Interviewer: The target is a prohead protease from unclassified Eubacteriales, with this sequence: MNIKQIVNDTLSNDEQLTNLIGQNKIWFIKAPATENPFITFFIYDEYGKLYTDDIEEKTEYKVQVDIWSETDYTEIEERVVEVMENNNFTRASAQDFYEDDSNIYHKVLRYNYIKERGR

The starting nanobody, numbered sequentially along its chain, is: QVQLQQSGGGLVQAGGSLRLSCAASGRTDIVYTMGWFRQAPGKEREFVGGIILSVNITTYADSVRGRFTISRDDAKATVYLQMNSLKPEDTAVYYCATHFMPLLPKSAEDYDIWGQGTQVTVSS

In silico complex, binder last:
Amino acid sequence: MNIKQIVNDTLSNDEQLTNLIGQNKIWFIKAPATENPFITFFIYDEYGKLYTDDIEEKTEYKVQVDIWSETDYTEIEERVVEVMENNNFTRASAQDFYEDDSNIYHKVLRYNYIKERGR
Amino acid sequence: QVQLQQSGGGLVQAGGSLRLSCAASGRTDIVYTMGWFRQAPGKEREFVGGIILSVNITTYADSVRGRFTISRDDAKATVYLQMNSLKPEDTAVYYCATHFMPLLPKSAEDYDIWGQGTQVTVSS
Repeated sequence: MNIKQIVNDTLSNDEQLTNLIGQNKIWFIKAPATENPFITFFIYDEYGKLYTDDIEEKTEYKVQVDIWSETDYTEIEERVVEVMENNNFTRASAQDFYEDDSNIYHKVLRYNYIKERGR
Repeated sequence: QVQLQQSGGGLVQAGGSLRLSCAASGRTDIVYTMGWFRQAPGKEREFVGGIILSVNITTYADSVRGRFTISRDDAKATVYLQMNSLKPEDTAVYYCATHFMPLLPKSAEDYDIWGQGTQVTVSS
């Protein structure tokens, strides 16, 4: 299973999270709808962590999860953090932004994930 | 390997309109954000407005809000800056720039790739 599918399944299969934000609200990179709250994610880096005879045995991925909401996103953030940490994602950083003309909060959560070959 | 090619600009009377274009080429799949900056003679580059393309979210500087509008044509990998109700104070070289994260920083130092610049002159 590739990293895109792993992140998508991790977030989308969590009923508590989908109860908070609604259905079809989690998107890879590009969100087709403007309804908030919604979540986007993307992989902003990947590189080998372990090699044997030029074969990559472990790959580290850097994943960003974005929460977009006009209102208080505290419960959404808390659930995303719990879901990601329970599924072997390690938090690297978190930042808040506000976009004035769109009146939307943007929470950025960054994670590291190590994937082993053949697993 | 992203390149930005600007077009549009020129001389216009106060109160007039211009539309600037910024076309991305190369790896356009990683162009998540387009910012617009301007630089008047003897001044620093200042943020004008921008768009987070991946989520279609726009922001404008106070000085241009209500007069400038950002739009896009994804088929041409192009972002537009529609400038209406132009004032002599809007005279500057206008630049588009991109940042490889779905964030819209307001500081020129946070942008990685820049267009070549387009002169806009607004006569009184």

Designer: All structures and binding effects here come from computational prediction, not laboratory testing.

Interviewer: The binder's Ile57, in CDR2, rests against the target's Trp68, Glu99 and Ile104. Is the I57V variant better, worse or the same?

Designer: About the same in predicted binding. Valine reaches the same residues, so the extra carbon seems dispensable here. The starting design remains our template, the best so far.

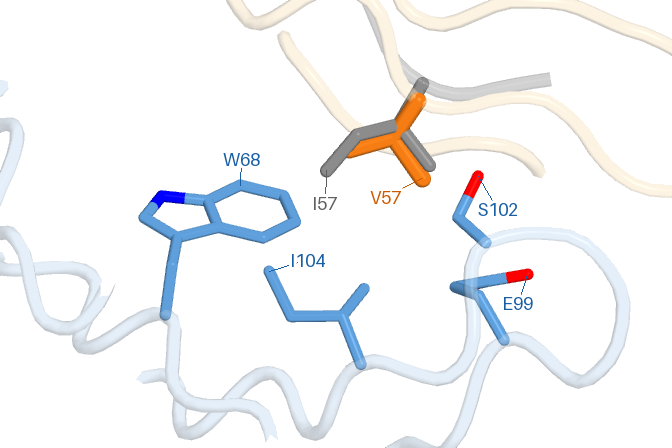
I57V beside the target's Trp68, Glu99, Ser102 and Ile104, with the old side chain gray, the new one orange and target residues blue. These views use one predicted model apiece and draw its polar contacts as dashes; only those that persist from model to model count as bonds in the text.

Interviewer: Also in CDR2, Ser54 touches the target's Ile29 and pairs backbones with Ala31, while Thr58's backbone hydrogen-bonds to the target's Ser102. Does S54T with T58W retain, exceed or fall short of the template's binding?

Designer: It far exceeds it in the prediction, and becomes the template. Thr54 adds contact with the target's Lys30, and Trp58 gains a backbone-to-backbone bond with Ser102. The binder's Thr59 switches its hydrogen bond from the target's Glu99 to Asp101. CDR2 may sit more snugly, though neither mutation can be credited alone.

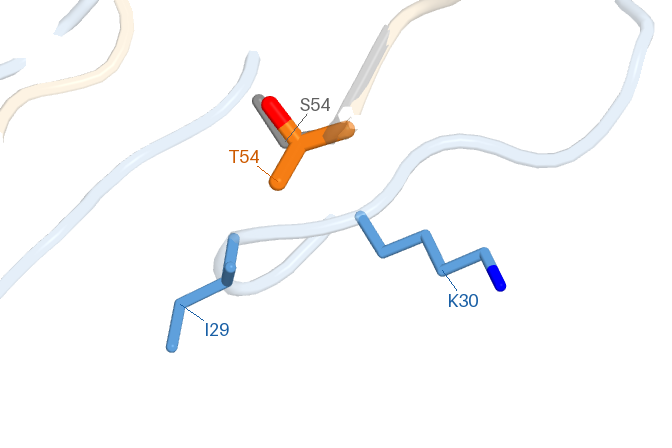
S54T with the target's Ile29 and Lys30.

Interviewer: Pro102, in CDR3, lies against the target's Phe42. What does P102K do to complex formation?

Designer: It is predicted to be disfavoured. Lysine keeps that contact and hydrogen-bonds to the target's Thr40 and Ile29 backbone, but the binder's Trp58 loses its backbone pairing. Proline's rigidity may matter more than added polar bonds.

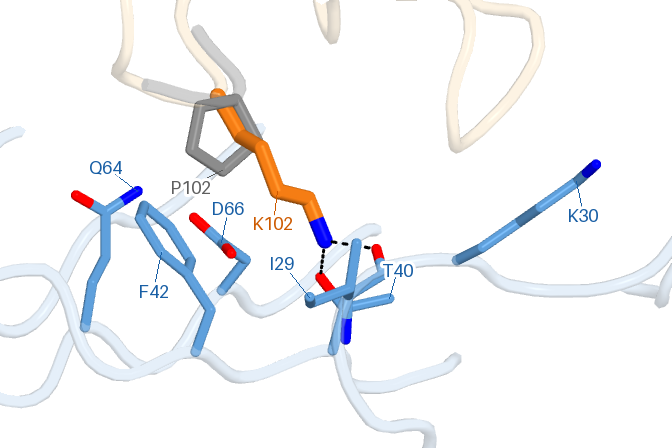
P102K with the target's Ile29, Thr40 and Phe42.

Interviewer: Ile57 now touches the target's Trp68, Glu99, Ser102 and Ile104, while Thr59 contacts Glu99 and hydrogen-bonds to Asp100 and Asp101. How do I57Y and T59R together alter recognition?

Designer: Predicted recognition worsens sharply. Tyr57 reaches the target's Phe38 and Arg59 forms a salt bridge with Glu99, but the binder's Lys106 loses its own bridge to Glu99, and Trp58's backbone pairing goes. The larger side chains probably disturb a close fit.

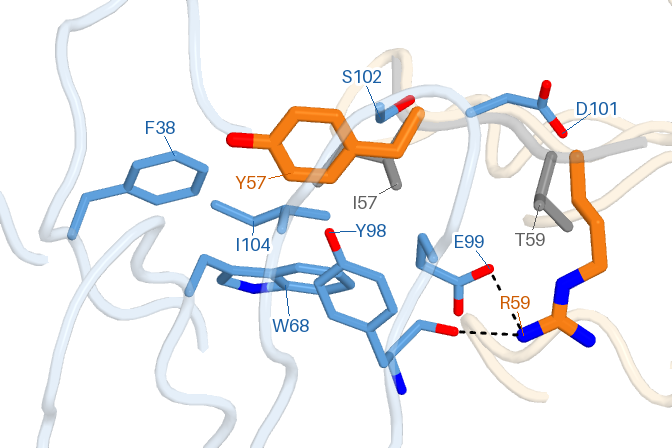
I57Y and T59R with the target's Phe38, Trp68, Tyr98 and Glu99.

Interviewer: Leu103, in CDR3, meets the target's Phe97. Is L103Y an improvement or a regression?

Designer: A predicted improvement, and we carry it forward. Tyrosine has the same partner, so I infer that an aromatic ring suits Phe97 better than leucine's branched chain.

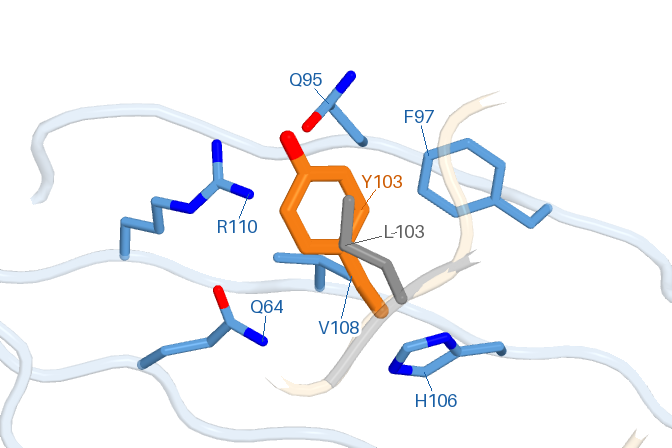
L103Y with the target's Phe97, His106 and Val108.

Interviewer: Val55, in CDR2, nestles against the target's Phe38 and Trp68. With V55Y, should we expect the binder to improve?

Designer: No, expect a steep decline. Tyrosine hydrogen-bonds to the target's Ile29 and Thr40, but leaves Phe38, and the binder's Thr54 loses its backbone bond to Ala31. The ring is probably too large for valine's niche.

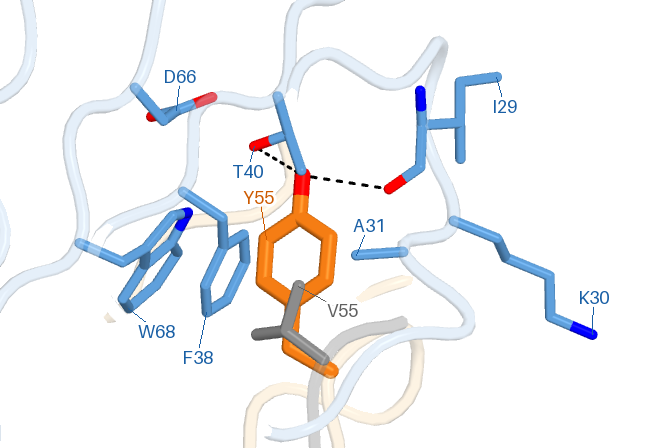
V55Y with the target's Ile29, Phe38, Thr40 and Trp68.

Interviewer: His99, in CDR3, has no lasting contact with the target. Is H99P better, worse or the same?

Designer: Better, by the prediction, so it joins the template. Proline makes no steady contact either, though the binder's Trp58 now leans on the target's Asp101. The contacts explain little; proline might stiffen CDR3 in a useful shape.

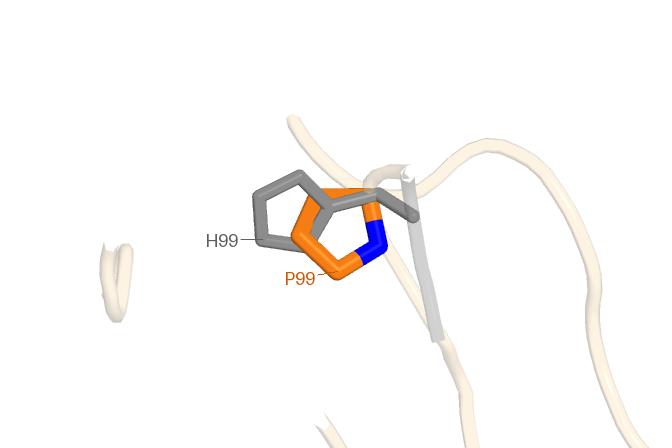
H99P, with no target residue near enough to draw.

Interviewer: Leu104, in CDR3, lies against the target's Glu99. Does L104W retain, exceed or fall short of the template's binding?

Designer: It is predicted to fall far short. Tryptophan only grazes Glu99, and the binder's Trp58 loses its Asp101 contact and its backbone pairing with Ser102. Leucine may help seat neighbouring CDR2 in a way the bulky ring cannot.

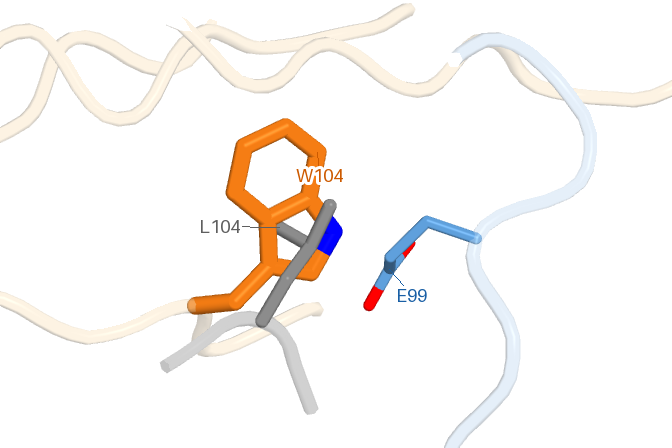
L104W with the target's Glu99.

Interviewer: Tyr32, in CDR1, touches the target's Ile29 and Phe42, and Ile57 still sits by Trp68 and Ser102. What does Y32D with I57V do to complex formation?

Designer: The model disfavours it. Aspartate scarcely reaches either hydrophobic partner, and Val57 gives up Ser102. I57V was neutral earlier, so I suspect replacing the ring with a charge, although the template has since changed.

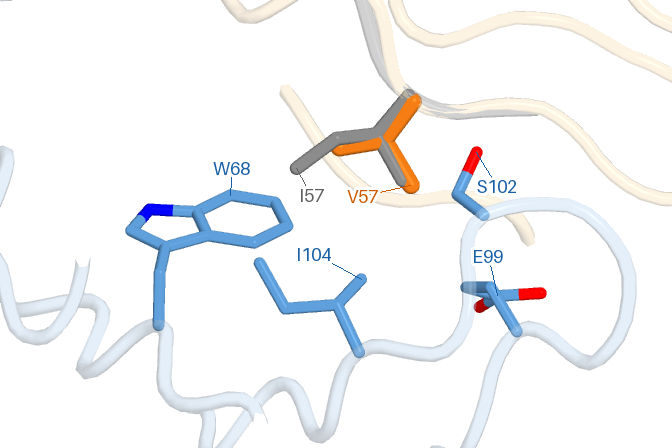
I57V with the target's Trp68, Glu99, Ser102 and Ile104.

Interviewer: Take Tyr32, against the target's Ile29 and Phe42, and Val55, against Phe38 and Trp68. How does Y32W with V55I alter recognition?

Designer: It worsens greatly in the model. Both keep their partners, and Ile55 adds the target's Ala31, while the binder's Asp62 comes near the like-charged Asp100. Crowding or repulsion could contribute, but the contacts don't clearly explain so large a drop.

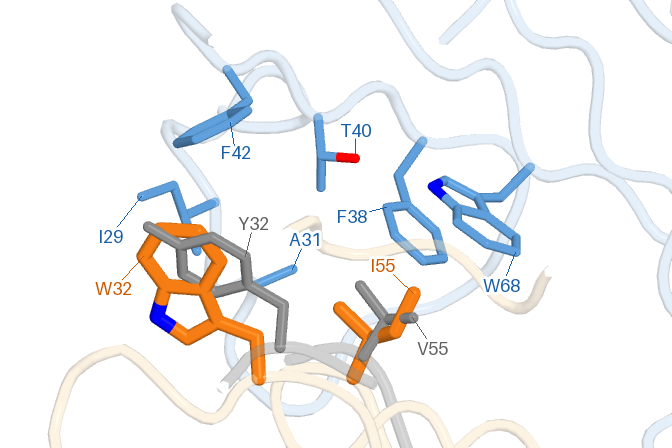
V55I and Y32W with the target's Ile29, Ala31, Phe38, Phe42 and Trp68.

Interviewer: Ile57 and Leu104 both touch the target's Glu99. Is I57M with L104P an improvement or a regression?

Designer: A large predicted regression, with no reliable placement of the binder. Proline could distort CDR3, or flexible methionine could fit poorly, but I can't separate them.

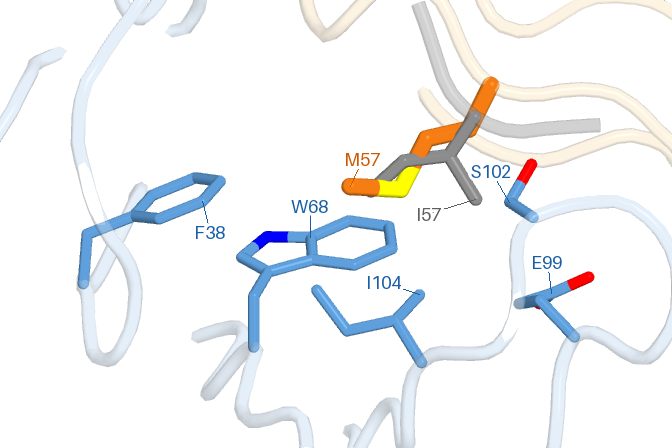
I57M with the target's Phe38, Trp68, Glu99 and Ile104.

Interviewer: Back to Pro102, against the target's Phe42. Should we expect P102R to help?

Designer: No, expect a marked decline. Arginine finds no stable partner, and the binder's Met101 also loses Phe42. As with lysine, a long, charged chain seems a poor substitute for a compact ring on this aromatic surface.

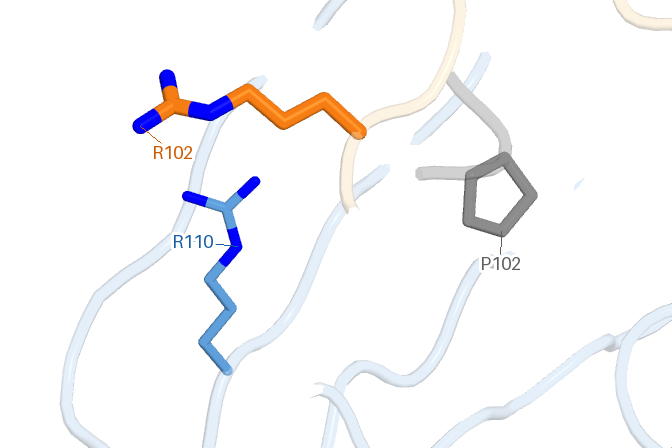
P102R with the target's Arg110, the old binder overlaid on the new pose.

Interviewer: Tyr103 rests on the target's Phe97. Is Y103V better, worse or the same?

Designer: Worse in predicted binding. Valine keeps Phe97 and adds the target's His106, yet it presumably cannot match a ring's broad face.

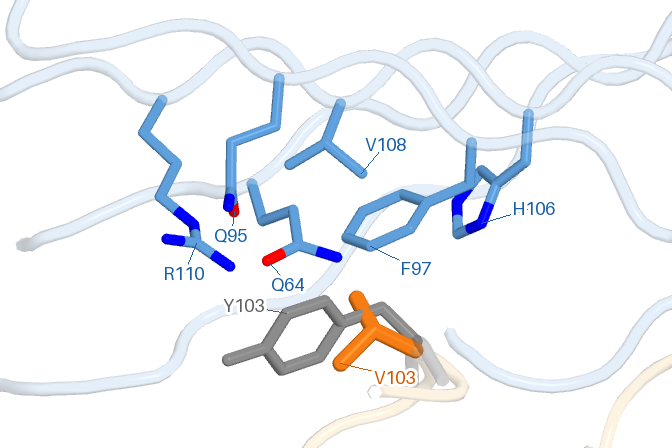
Y103V with the target's Phe97, His106 and Val108.

Interviewer: Trp58 touches the target's Asp101 and bonds to Ser102, and Tyr103 meets Phe97. Does reverting both, with W58T and Y103L, retain, exceed or fall short of the template's binding?

Designer: The prediction puts it far short. Thr58 loses Asp101 and the backbone-to-backbone bond, Thr59 lets go of the target's Glu99 and Asp100, and Leu103 only brushes Phe97 and its surroundings. Leucine already fared worse than tyrosine, and losing tryptophan probably adds to the cost.

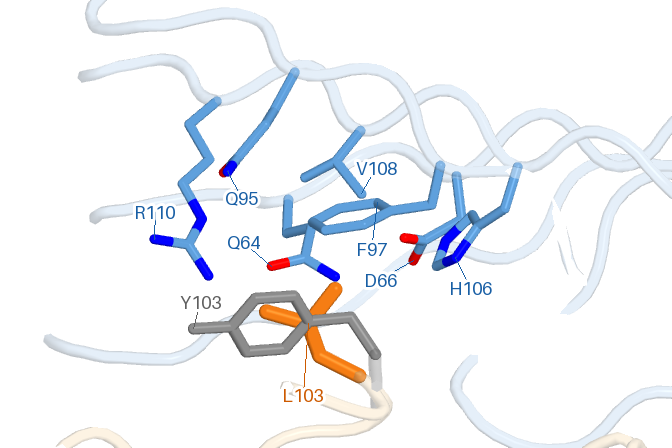
Y103L with the target's Gln64, Asp66, Phe97, His106, Val108 and Arg110.

Interviewer: With Tyr103 on the target's Phe97 and Leu104 on Glu99, what do Y103L and L104I do to complex formation?

Designer: It is strongly disfavoured in the model. Leu103 touches Phe97 and His106, but Ile104 hardly meets Glu99, and the binder's Trp58 loses the same contacts as with L104W. Besides the missing ring, this suggests that leucine's particular shape matters at 104.

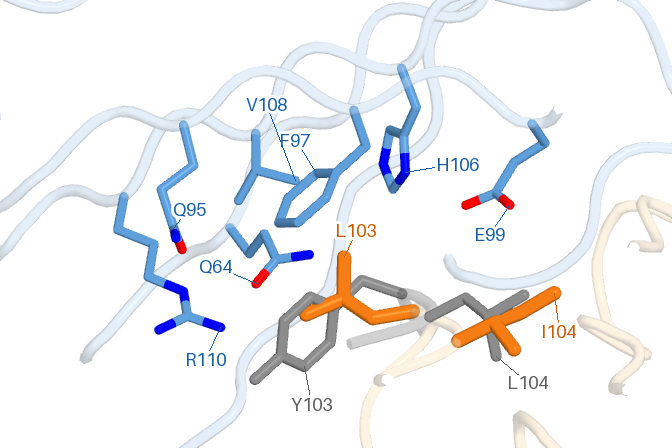
Y103L and L104I with the target's Phe97, Glu99 and His106.

Interviewer: Val55 contacts the target's Phe38 and Trp68, and Tyr103 its Phe97. How does V55A with Y103D alter recognition?

Designer: Predicted recognition worsens drastically, and no trustworthy pose emerges. Shrinking one side chain and charging the other plausibly strips hydrophobic contact from separate aromatic patches.

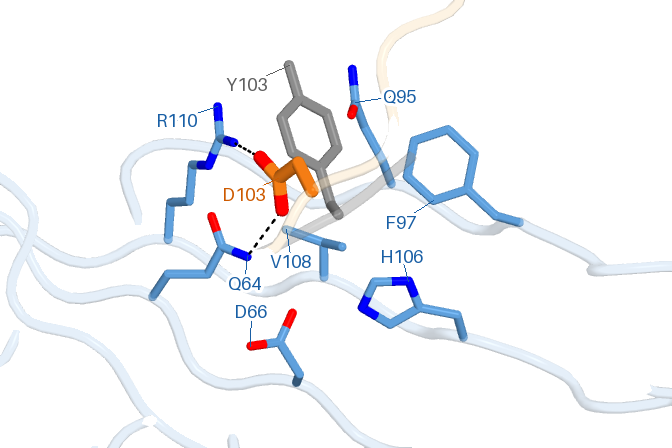
Y103D with the target's Phe97, His106, Val108 and Arg110.

Interviewer: Which design is best overall?

Designer: The one carrying S54T, T58W, H99P and L103Y, predicted to bind far better than the start, with a confidently modelled interface: QVQLQQSGGGLVQAGGSLRLSCAASGRTDIVYTMGWFRQAPGKEREFVGGIILTVNIWTYADSVRGRFTISRDDAKATVYLQMNSLKPEDTAVYYCATPFMPYLPKSAEDYDIWGQGTQVTVSS

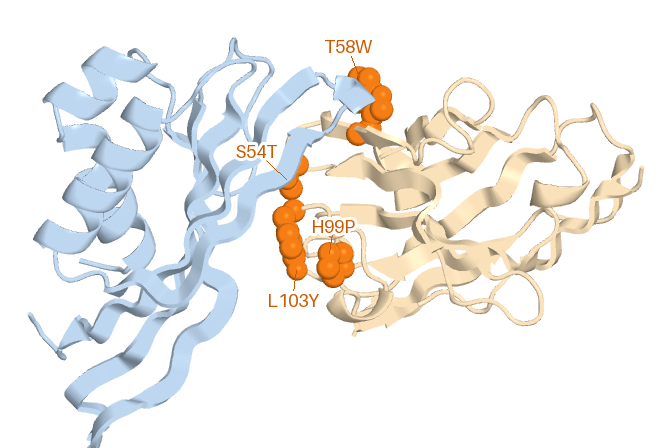
The final complex, with the target pale blue, the binder pale orange and side chains differing from the start as orange spheres.

Interviewer: What does this target want from a binder?

Designer: The predictions favour well-fitted hydrophobic side chains on its aromatic strands: the binder's Tyr32, Met101 and Pro102 on Phe42, Ile52, Val55 and Ile57 around Trp68, and an aromatic ring at 103 on Phe97. They also favour CDR2 backbone bonds, from Thr54 to the target's Ala31 and from Trp58 to its Ser102, along with proline at binder position 99.

The target's acidic stretch from Glu99 to Asp101 is met by the binder's Thr59, Tyr60 and Leu104, with salt bridges from Arg65 and Lys106. The predictions argue against bulky rings at binder positions 55 and 104, long positive side chains at 102 and, less certainly, negative charge at 32 or 103. New hydrogen bonds do not appear to pay when they come at the expense of CDR2's backbone pairing.